Engineer: The target is a bacterial GIY-YIG domain-containing protein: MAYSVYILKSKIDGNLYIGQTENISRRLEAHFEGHVKSTKNRRPLTLVHIEHFDSRSEAMRREKEIKRISSKDFKRRLRKRSFG

The starting minibinder is: MKLLKDFTKKLGEFKPKTEEEYNYFFAAWDGLQDLYSNYGGVSKEKAKDKKFKEKIVKEFKEAVRKYAERKGLPDPDKIAEELAKKLKKIILQ

Predicted complex (target, then binder):
């Protein structure tokens, strides 16, 4: 049983969306098809980061941590590793 | 789009471990995003059409290749060909 924390980058506004899910394929499909209100108008979206956890509480803690981190530092790391 | 569901599910279940596997993983998701963007409302009848399925594989291959080139990944043609073969196997069998 796995939980994923993922980051999408909007090709329109260049900003990130951070989310958590227990079913990454279904969740990304929903984003890409425009079924997620918060990202519908920000498509196309590209997956730029993913982490996996064994528990929901770890994933939720990590999601909150990522949202608090300075976006400059985190965005720099994402540009260096995977540019989308 | 129902045509892509099996491939999308398999990709989501894959857990990359090496740099090469991560390169393939992110390239595949970018290619899928392109297809969902272009073909999100396709009818059930068209999704069964062999010619349409072949078109989907070809466009996926090109999207993956362009992503790999943009990211500076090693051997973009190889990545695109291998991922296109995996998609083809699932949707054209």
């Amino acid at each position: 049983m796995a939980y994923s924390v993922y980051i999408l980058k909007s090709k329109i506004d260049g900003n990130l969306y951070i989310g958590q899910t227990e079913n990454i394929s279904r969740r990304l499909e929903a984003h890409f098809e425009g079924h997620v209100k918060s990202t519908k108008n920000r498509r196309p979206l590209t997956l730029v980061h993913i982490e996996h956890f064994d528990s929901r509480s770890e994933a939720m803690r990590r999601e909150k941590e990522i949202k608090r981190i300075s976006s400059k530092d985190f965005k720099r790391r994402l540009r260096k590793r995977s540019f989308g | 789009m129902k045509l892509l569901k099996d491939f999308t599910k398999k990709l989501g279940e894959f857990k990359p471990k090496t740099e090469e596997e991560y390169n393939y993983f992110f390239a595949a998701w970018d290619g899928l995003q392109d297809l969902y963007s272009n073909y999100g409302g396709v009818s059930k009848e068209k999704a069964k059409d062999k010619k349409f399925k072949e078109k989907i594989v070809k466009e996926f291959k090109e999207a993956v290749r362009k992503y790999a080139e943009r990211k500076g990944l090693p051997d973009p043609d190889k990545i695109a060909e291998e991922l296109a073969k995996k998609l083809k196997k699932i949707i054209l069998q």

Analyst: Every structure and every gain or loss described here is computed rather than measured.

Engineer: The first round changes binder Gly12 to Gln, Lys15 to Gln and Lys71 to Gly. Is binding increased, decreased or unchanged?

Analyst: Sharply decreased, in the prediction. Originally, binder Gly12 grazes target Ile24 and Ser25, Lys15 rests on target His52, and Lys71 lies against target Phe83, hydrogen bonding to its backbone. The variant has no reliable pose, so the contacts cannot single out a cause.

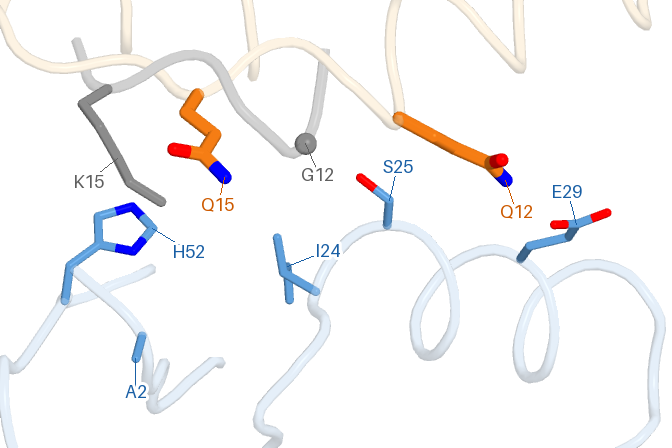
Binder Gly12 to Gln and Lys15 to Gln, old side chains gray and new ones orange, with target Ile24, Ser25 and His52 in blue. Here and below, any dashes link polar atoms that lie close in one sampled model; the discussion ignores those that don't recur across predictions.

Engineer: Where do Phe26 to Ile and Asp30 to Val belong: stronger binder, weaker binder or no change?

Analyst: A much weaker predicted binder. Its Phe26 ring spans the target strand at Leu47, Val48 and His49, whereas Ile reaches only Leu47. Val also gives up Asp30's salt bridge to target Lys11. New hydrogen bonds from binder Tyr22 apparently cannot compensate.

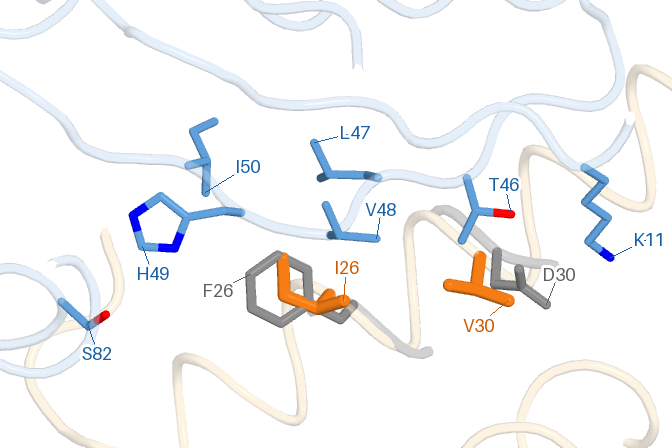
Binder Phe26 to Ile and Asp30 to Val, with target Lys11 and Thr46 through Ile50.

Engineer: True or false: binder Phe26 to Met, Tyr36 to Phe and Lys71 to Glu strengthen binding.

Analyst: False; modelled binding gets weaker. Met keeps the strand contacts, and Phe still meets target Glu29, Phe32 and Glu33. Glu loses the lysine's hold on target Phe83, which may contribute, though no replacement is tested alone.

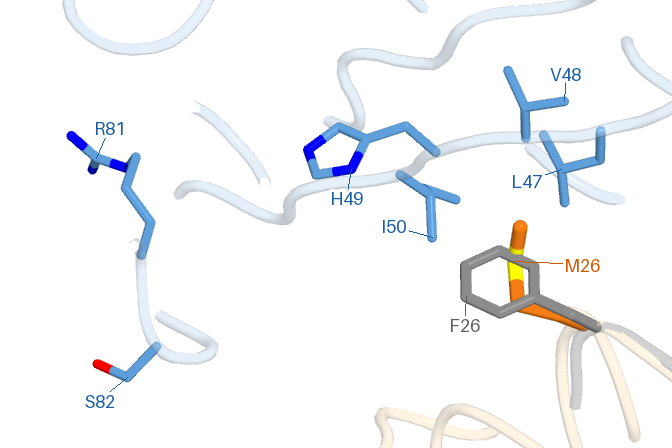
Binder Phe26 to Met, with target Leu47 through Ile50.

Engineer: Would the binder do better or worse after Asp30 to Glu and Ser37 to Tyr?

Analyst: Better, by prediction, and this becomes the incumbent. Both sit on the binder's second helix. The longer Glu keeps the salt bridge to target Lys11 and adds a hydrogen bond to target Thr46. Ser has no lasting partner, but Tyr lies against the target loop at Arg43 and Pro44. Extra reach at either position could explain the gain.

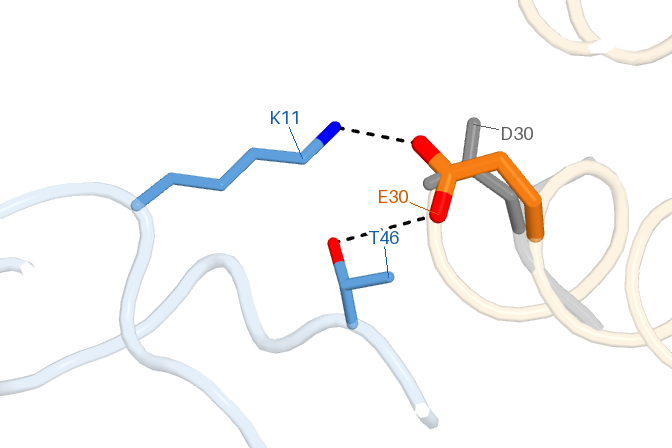
Binder Asp30 to Glu, with target Lys11 and Thr46.

Engineer: On that incumbent, do Phe26 to Arg, Glu30 to Asn and Tyr36 to Pro hurt binding?

Analyst: Yes, they are predicted to hurt badly. Arg covers less of the target strand. Asn trades the salt bridge for a hydrogen bond to target Leu47's backbone. Pro drops the tyrosine's contacts and may distort the binder's helix, and the pose shifts.

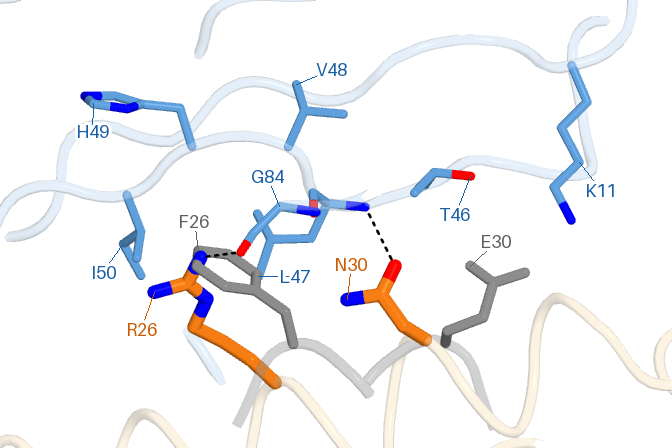
Binder Phe26 to Arg and Glu30 to Asn, with target Lys11 and Thr46 through Ile50.

Engineer: How would you classify the effect of binder Met1 to Ser, Lys5 to Tyr and Glu30 to Lys?

Analyst: A large decrease in computed binding. The binder's first residue loses its backbone hydrogen bond to target Glu33. Tyr touches target Glu29 but cannot form Lys5's salt bridge. Reversing the charge at position 30 removes the bridge to target Lys11 too, and the new lysine settles against target Phe83.

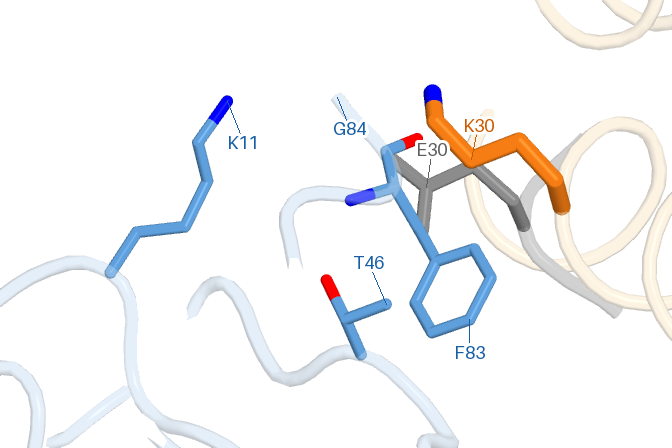
Binder Glu30 to Lys, with target Lys11, Thr46 and Phe83.

Engineer: Sort Phe26 to Ile with Tyr37 to Gln: stronger binder, weaker binder or no change?

Analyst: Far weaker, as modelled. The incumbent's Phe26 covers target Leu47 through Ile50, while Ile again meets only Leu47. Gln just brushes target Arg43 and leaves Pro44. Both replacements remove a broad ring, so lost packing is a likely cause.

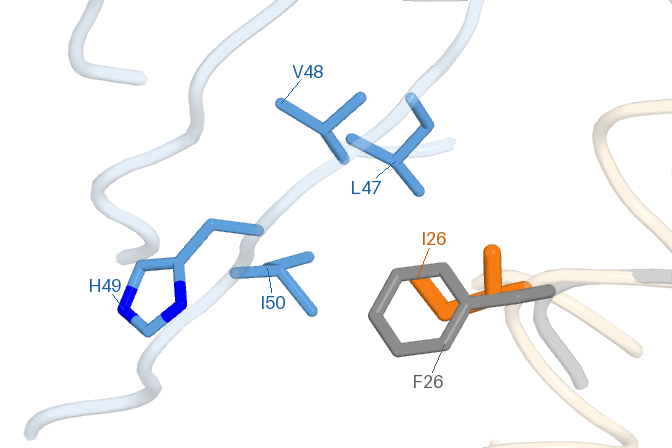
Binder Phe26 to Ile, with target Leu47, Val48, His49 and Ile50.

Engineer: True or false: binder Gly12 to Tyr with Tyr36 to Phe strengthens binding.

Analyst: False; predicted binding falls steeply, with no dependable placement. Gly12, on the binder's first helix, sits close to target Ile24 and Ser25, where a ring may not fit. The hydroxyl lost from binder Tyr36 could also matter.

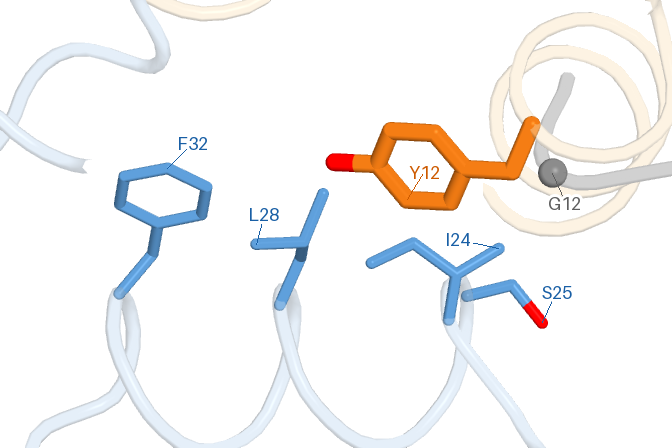
Binder Gly12 to Tyr, with target Ile24, Ser25, Leu28 and Phe32.

Engineer: Would the binder fare better or worse with Lys5 to Glu, Phe25 to His and Tyr37 to His?

Analyst: Much worse, the prediction says, and its pose is uncertain. Glu would face target Glu29 with a like charge, replacing a salt bridge. The histidines offer smaller, more polar rings where Phe meets target Ile50 and Tyr meets target Arg43 and Pro44. Any of these might contribute.

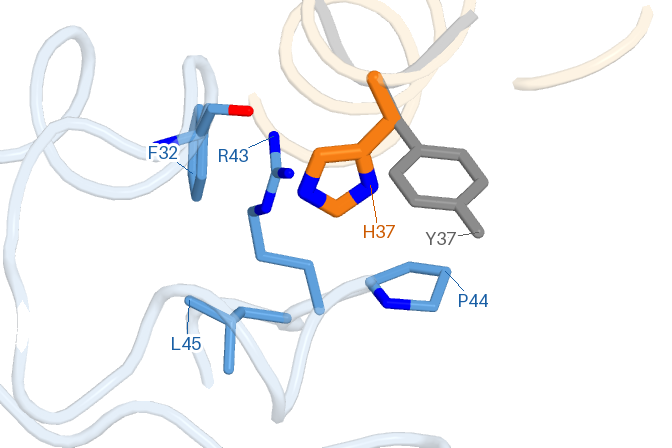
Binder Tyr37 to His, laid onto the incumbent's pose, with target Arg43 and Pro44.

Engineer: Do Lys5 to Arg, Thr8 to Ser and Tyr22 to Lys hurt the binder?

Analyst: No, they help predicted binding, and all three carry forward. Arg keeps the salt bridge to target Glu29 and lies against both it and target Arg26, despite the latter's like charge. The backbone of binder Met1 gains a hydrogen bond to that glutamate too. Ser touches target Ser25 more lightly than Thr, and binder position 22 has no stable contact either way. Arg is a plausible source of the gain, but it is not isolated.

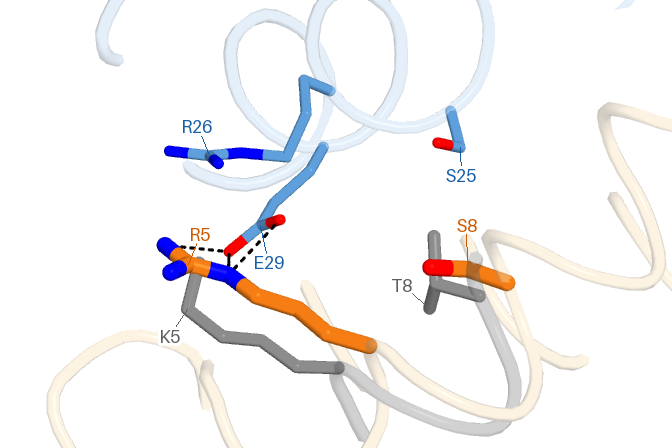
Binder Lys5 to Arg and Thr8 to Ser, with target Ser25, Arg26 and Glu29.

Engineer: From this new incumbent, do Ser8 to Gln, Glu30 to Arg and Tyr36 to Glu leave binding increased, decreased or unchanged?

Analyst: Greatly decreased, as computed, with no trustworthy pose. Charge repulsion is a reasonable guess: Arg replaces the acid paired with target Lys11, and Glu replaces a ring beside target Glu29 and Glu33. Binder Ser8 has little contact to lose.

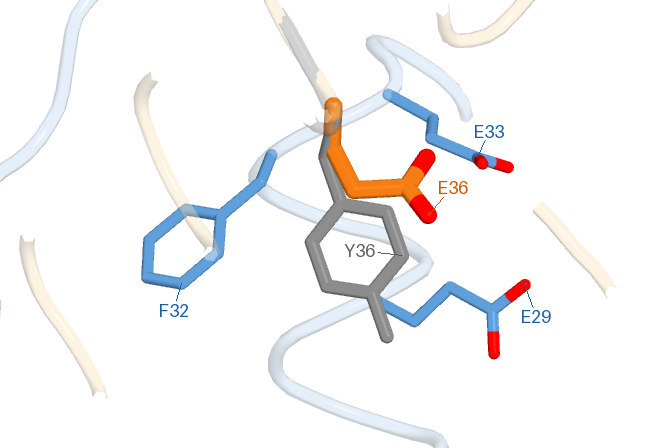
Binder Tyr36 to Glu, laid onto the incumbent's pose, with target Glu29, Phe32 and Glu33.

Engineer: Do Glu30 to Ala and Lys71 to Val make a stronger binder, a weaker one or neither?

Analyst: A weaker one, by prediction. Ala loses the links to target Lys11 and Thr46, and binder Arg5 slips off target Arg26. Val rests on target Ser82, as Lys71 does in the incumbent, so the missing acid seems the likelier cause.

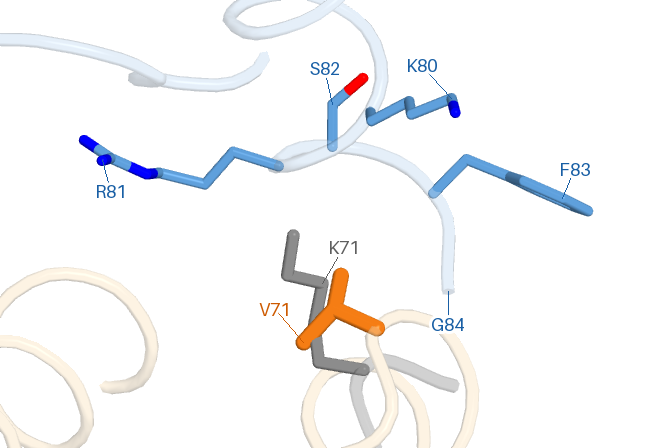
Binder Lys71 to Val, with target Arg81, Ser82 and Phe83.

Engineer: True or false: binder Gly12 to Trp, Gln33 to Val and Tyr36 to His strengthen binding.

Analyst: False; expected binding is far weaker, and no convincing pose emerges. Trp may crowd target Ile24. The other replacements could disturb packing around target Phe32, which binder Gln33 and Tyr36 both touch in the incumbent.

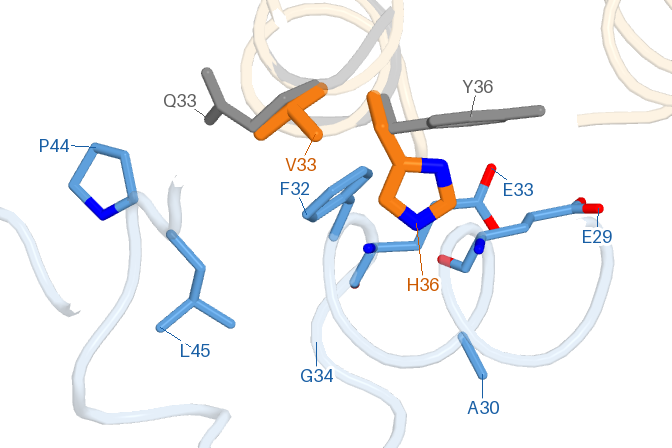
Binder Gln33 to Val and Tyr36 to His, laid onto the incumbent's pose, with target Glu29, Phe32, Glu33 and Leu45.

Engineer: Would the binder bind better or worse after Phe26 to Ser and Glu30 to Thr?

Analyst: Far worse, in the modelling, and it cannot be placed with confidence. Ser is probably too small to cover the target strand as Phe does, and Thr has no charge to pair with target Lys11.

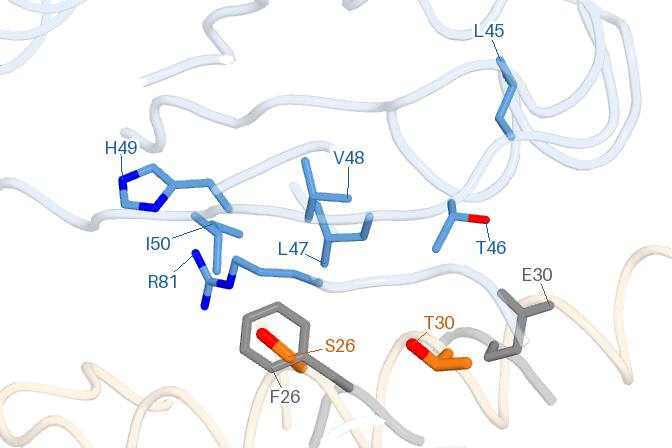
Binder Phe26 to Ser and Glu30 to Thr, with target Leu45 through Ile50.

Engineer: Do binder Lys15 to Ser and Gln33 to Glu hurt binding?

Analyst: Yes, the predicted loss is large. Ser only skims target His52, where Lys packs, and binder Arg5 leaves target Arg26. Yet Glu keeps Gln's contacts with target Phe32 and Leu45, adding Pro44 and a hydrogen bond to Leu45's backbone. The contacts do not readily explain so large a drop.

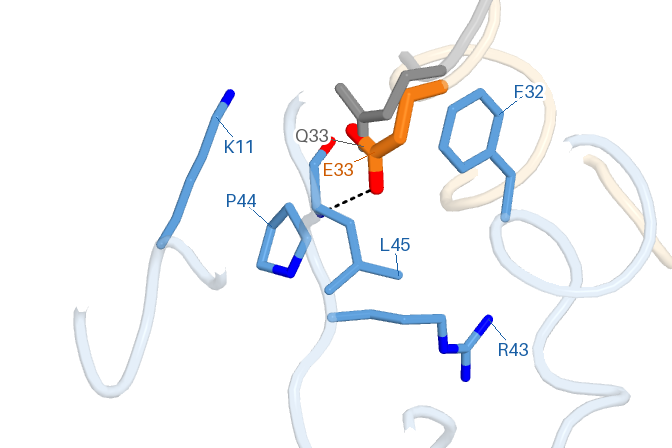
Binder Gln33 to Glu, with target Phe32, Pro44 and Leu45.

Engineer: Classify binding after binder Gly12 to Pro and Ala47 to Val: increased, decreased or unchanged?

Analyst: Heavily decreased, by prediction. Pro presses against target Ile24, which Gly merely grazes, and binder position 47 has no regular target partner before or after. The contacts leave the loss unexplained, though proline may strain the first helix.

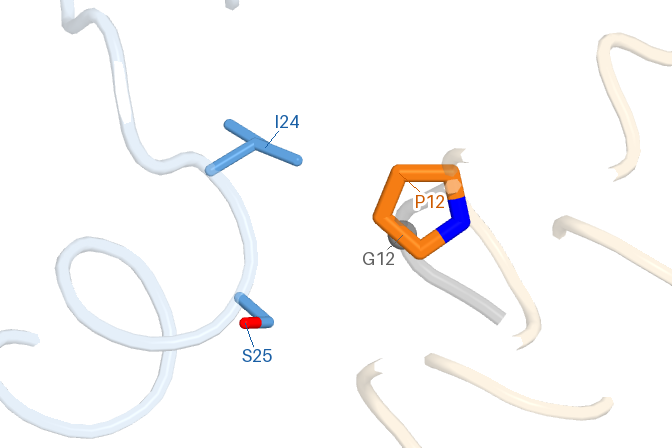
Binder Gly12 to Pro, with target Ile24 and Ser25.

Engineer: Which design comes out best overall?

Analyst: The incumbent from round ten, carrying Lys5 to Arg, Thr8 to Ser, Tyr22 to Lys, Asp30 to Glu and Ser37 to Tyr. It is predicted to bind far better than the start, with a confidently modelled interface.

Its sequence is: MKLLRDFSKKLGEFKPKTEEEKNYFFAAWEGLQDLYYNYGGVSKEKAKDKKFKEKIVKEFKEAVRKYAERKGLPDPDKIAEELAKKLKKIILQ

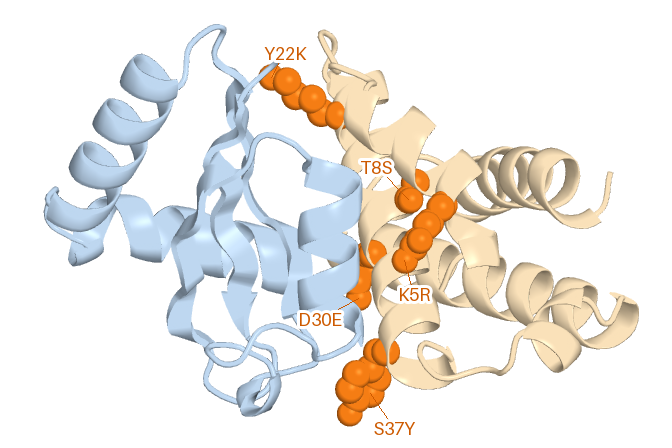
The final complex, target pale blue and binder pale orange, with side chains that differ from the start as orange spheres.

Engineer: What does this target want from a binder?

Analyst: The predictions favor an aromatic face on the binder's second helix. Its Phe25 and Phe26 cover the target strand from Leu47 to Ile50, while its Trp29, never varied, lies against target Ser25, Leu28, Phe32 and Leu47. Binder Tyr36 and neutral Gln33 meet target Phe32, and binder Tyr37 reaches target Arg43 and Pro44.

Around that face, they favor complementary charges: an acid at binder position 30, with Glu reaching both target Lys11 and Thr46, and a base at binder position 5 for target Glu29. Binder Lys15 and Lys71 add packing against target His52 and Ser82.

They disfavor designs that remove those rings, neutralize or reverse the paired charges, or put bulk or proline at binder Gly12. Every round combines replacements, so each preference for a single position remains an inference.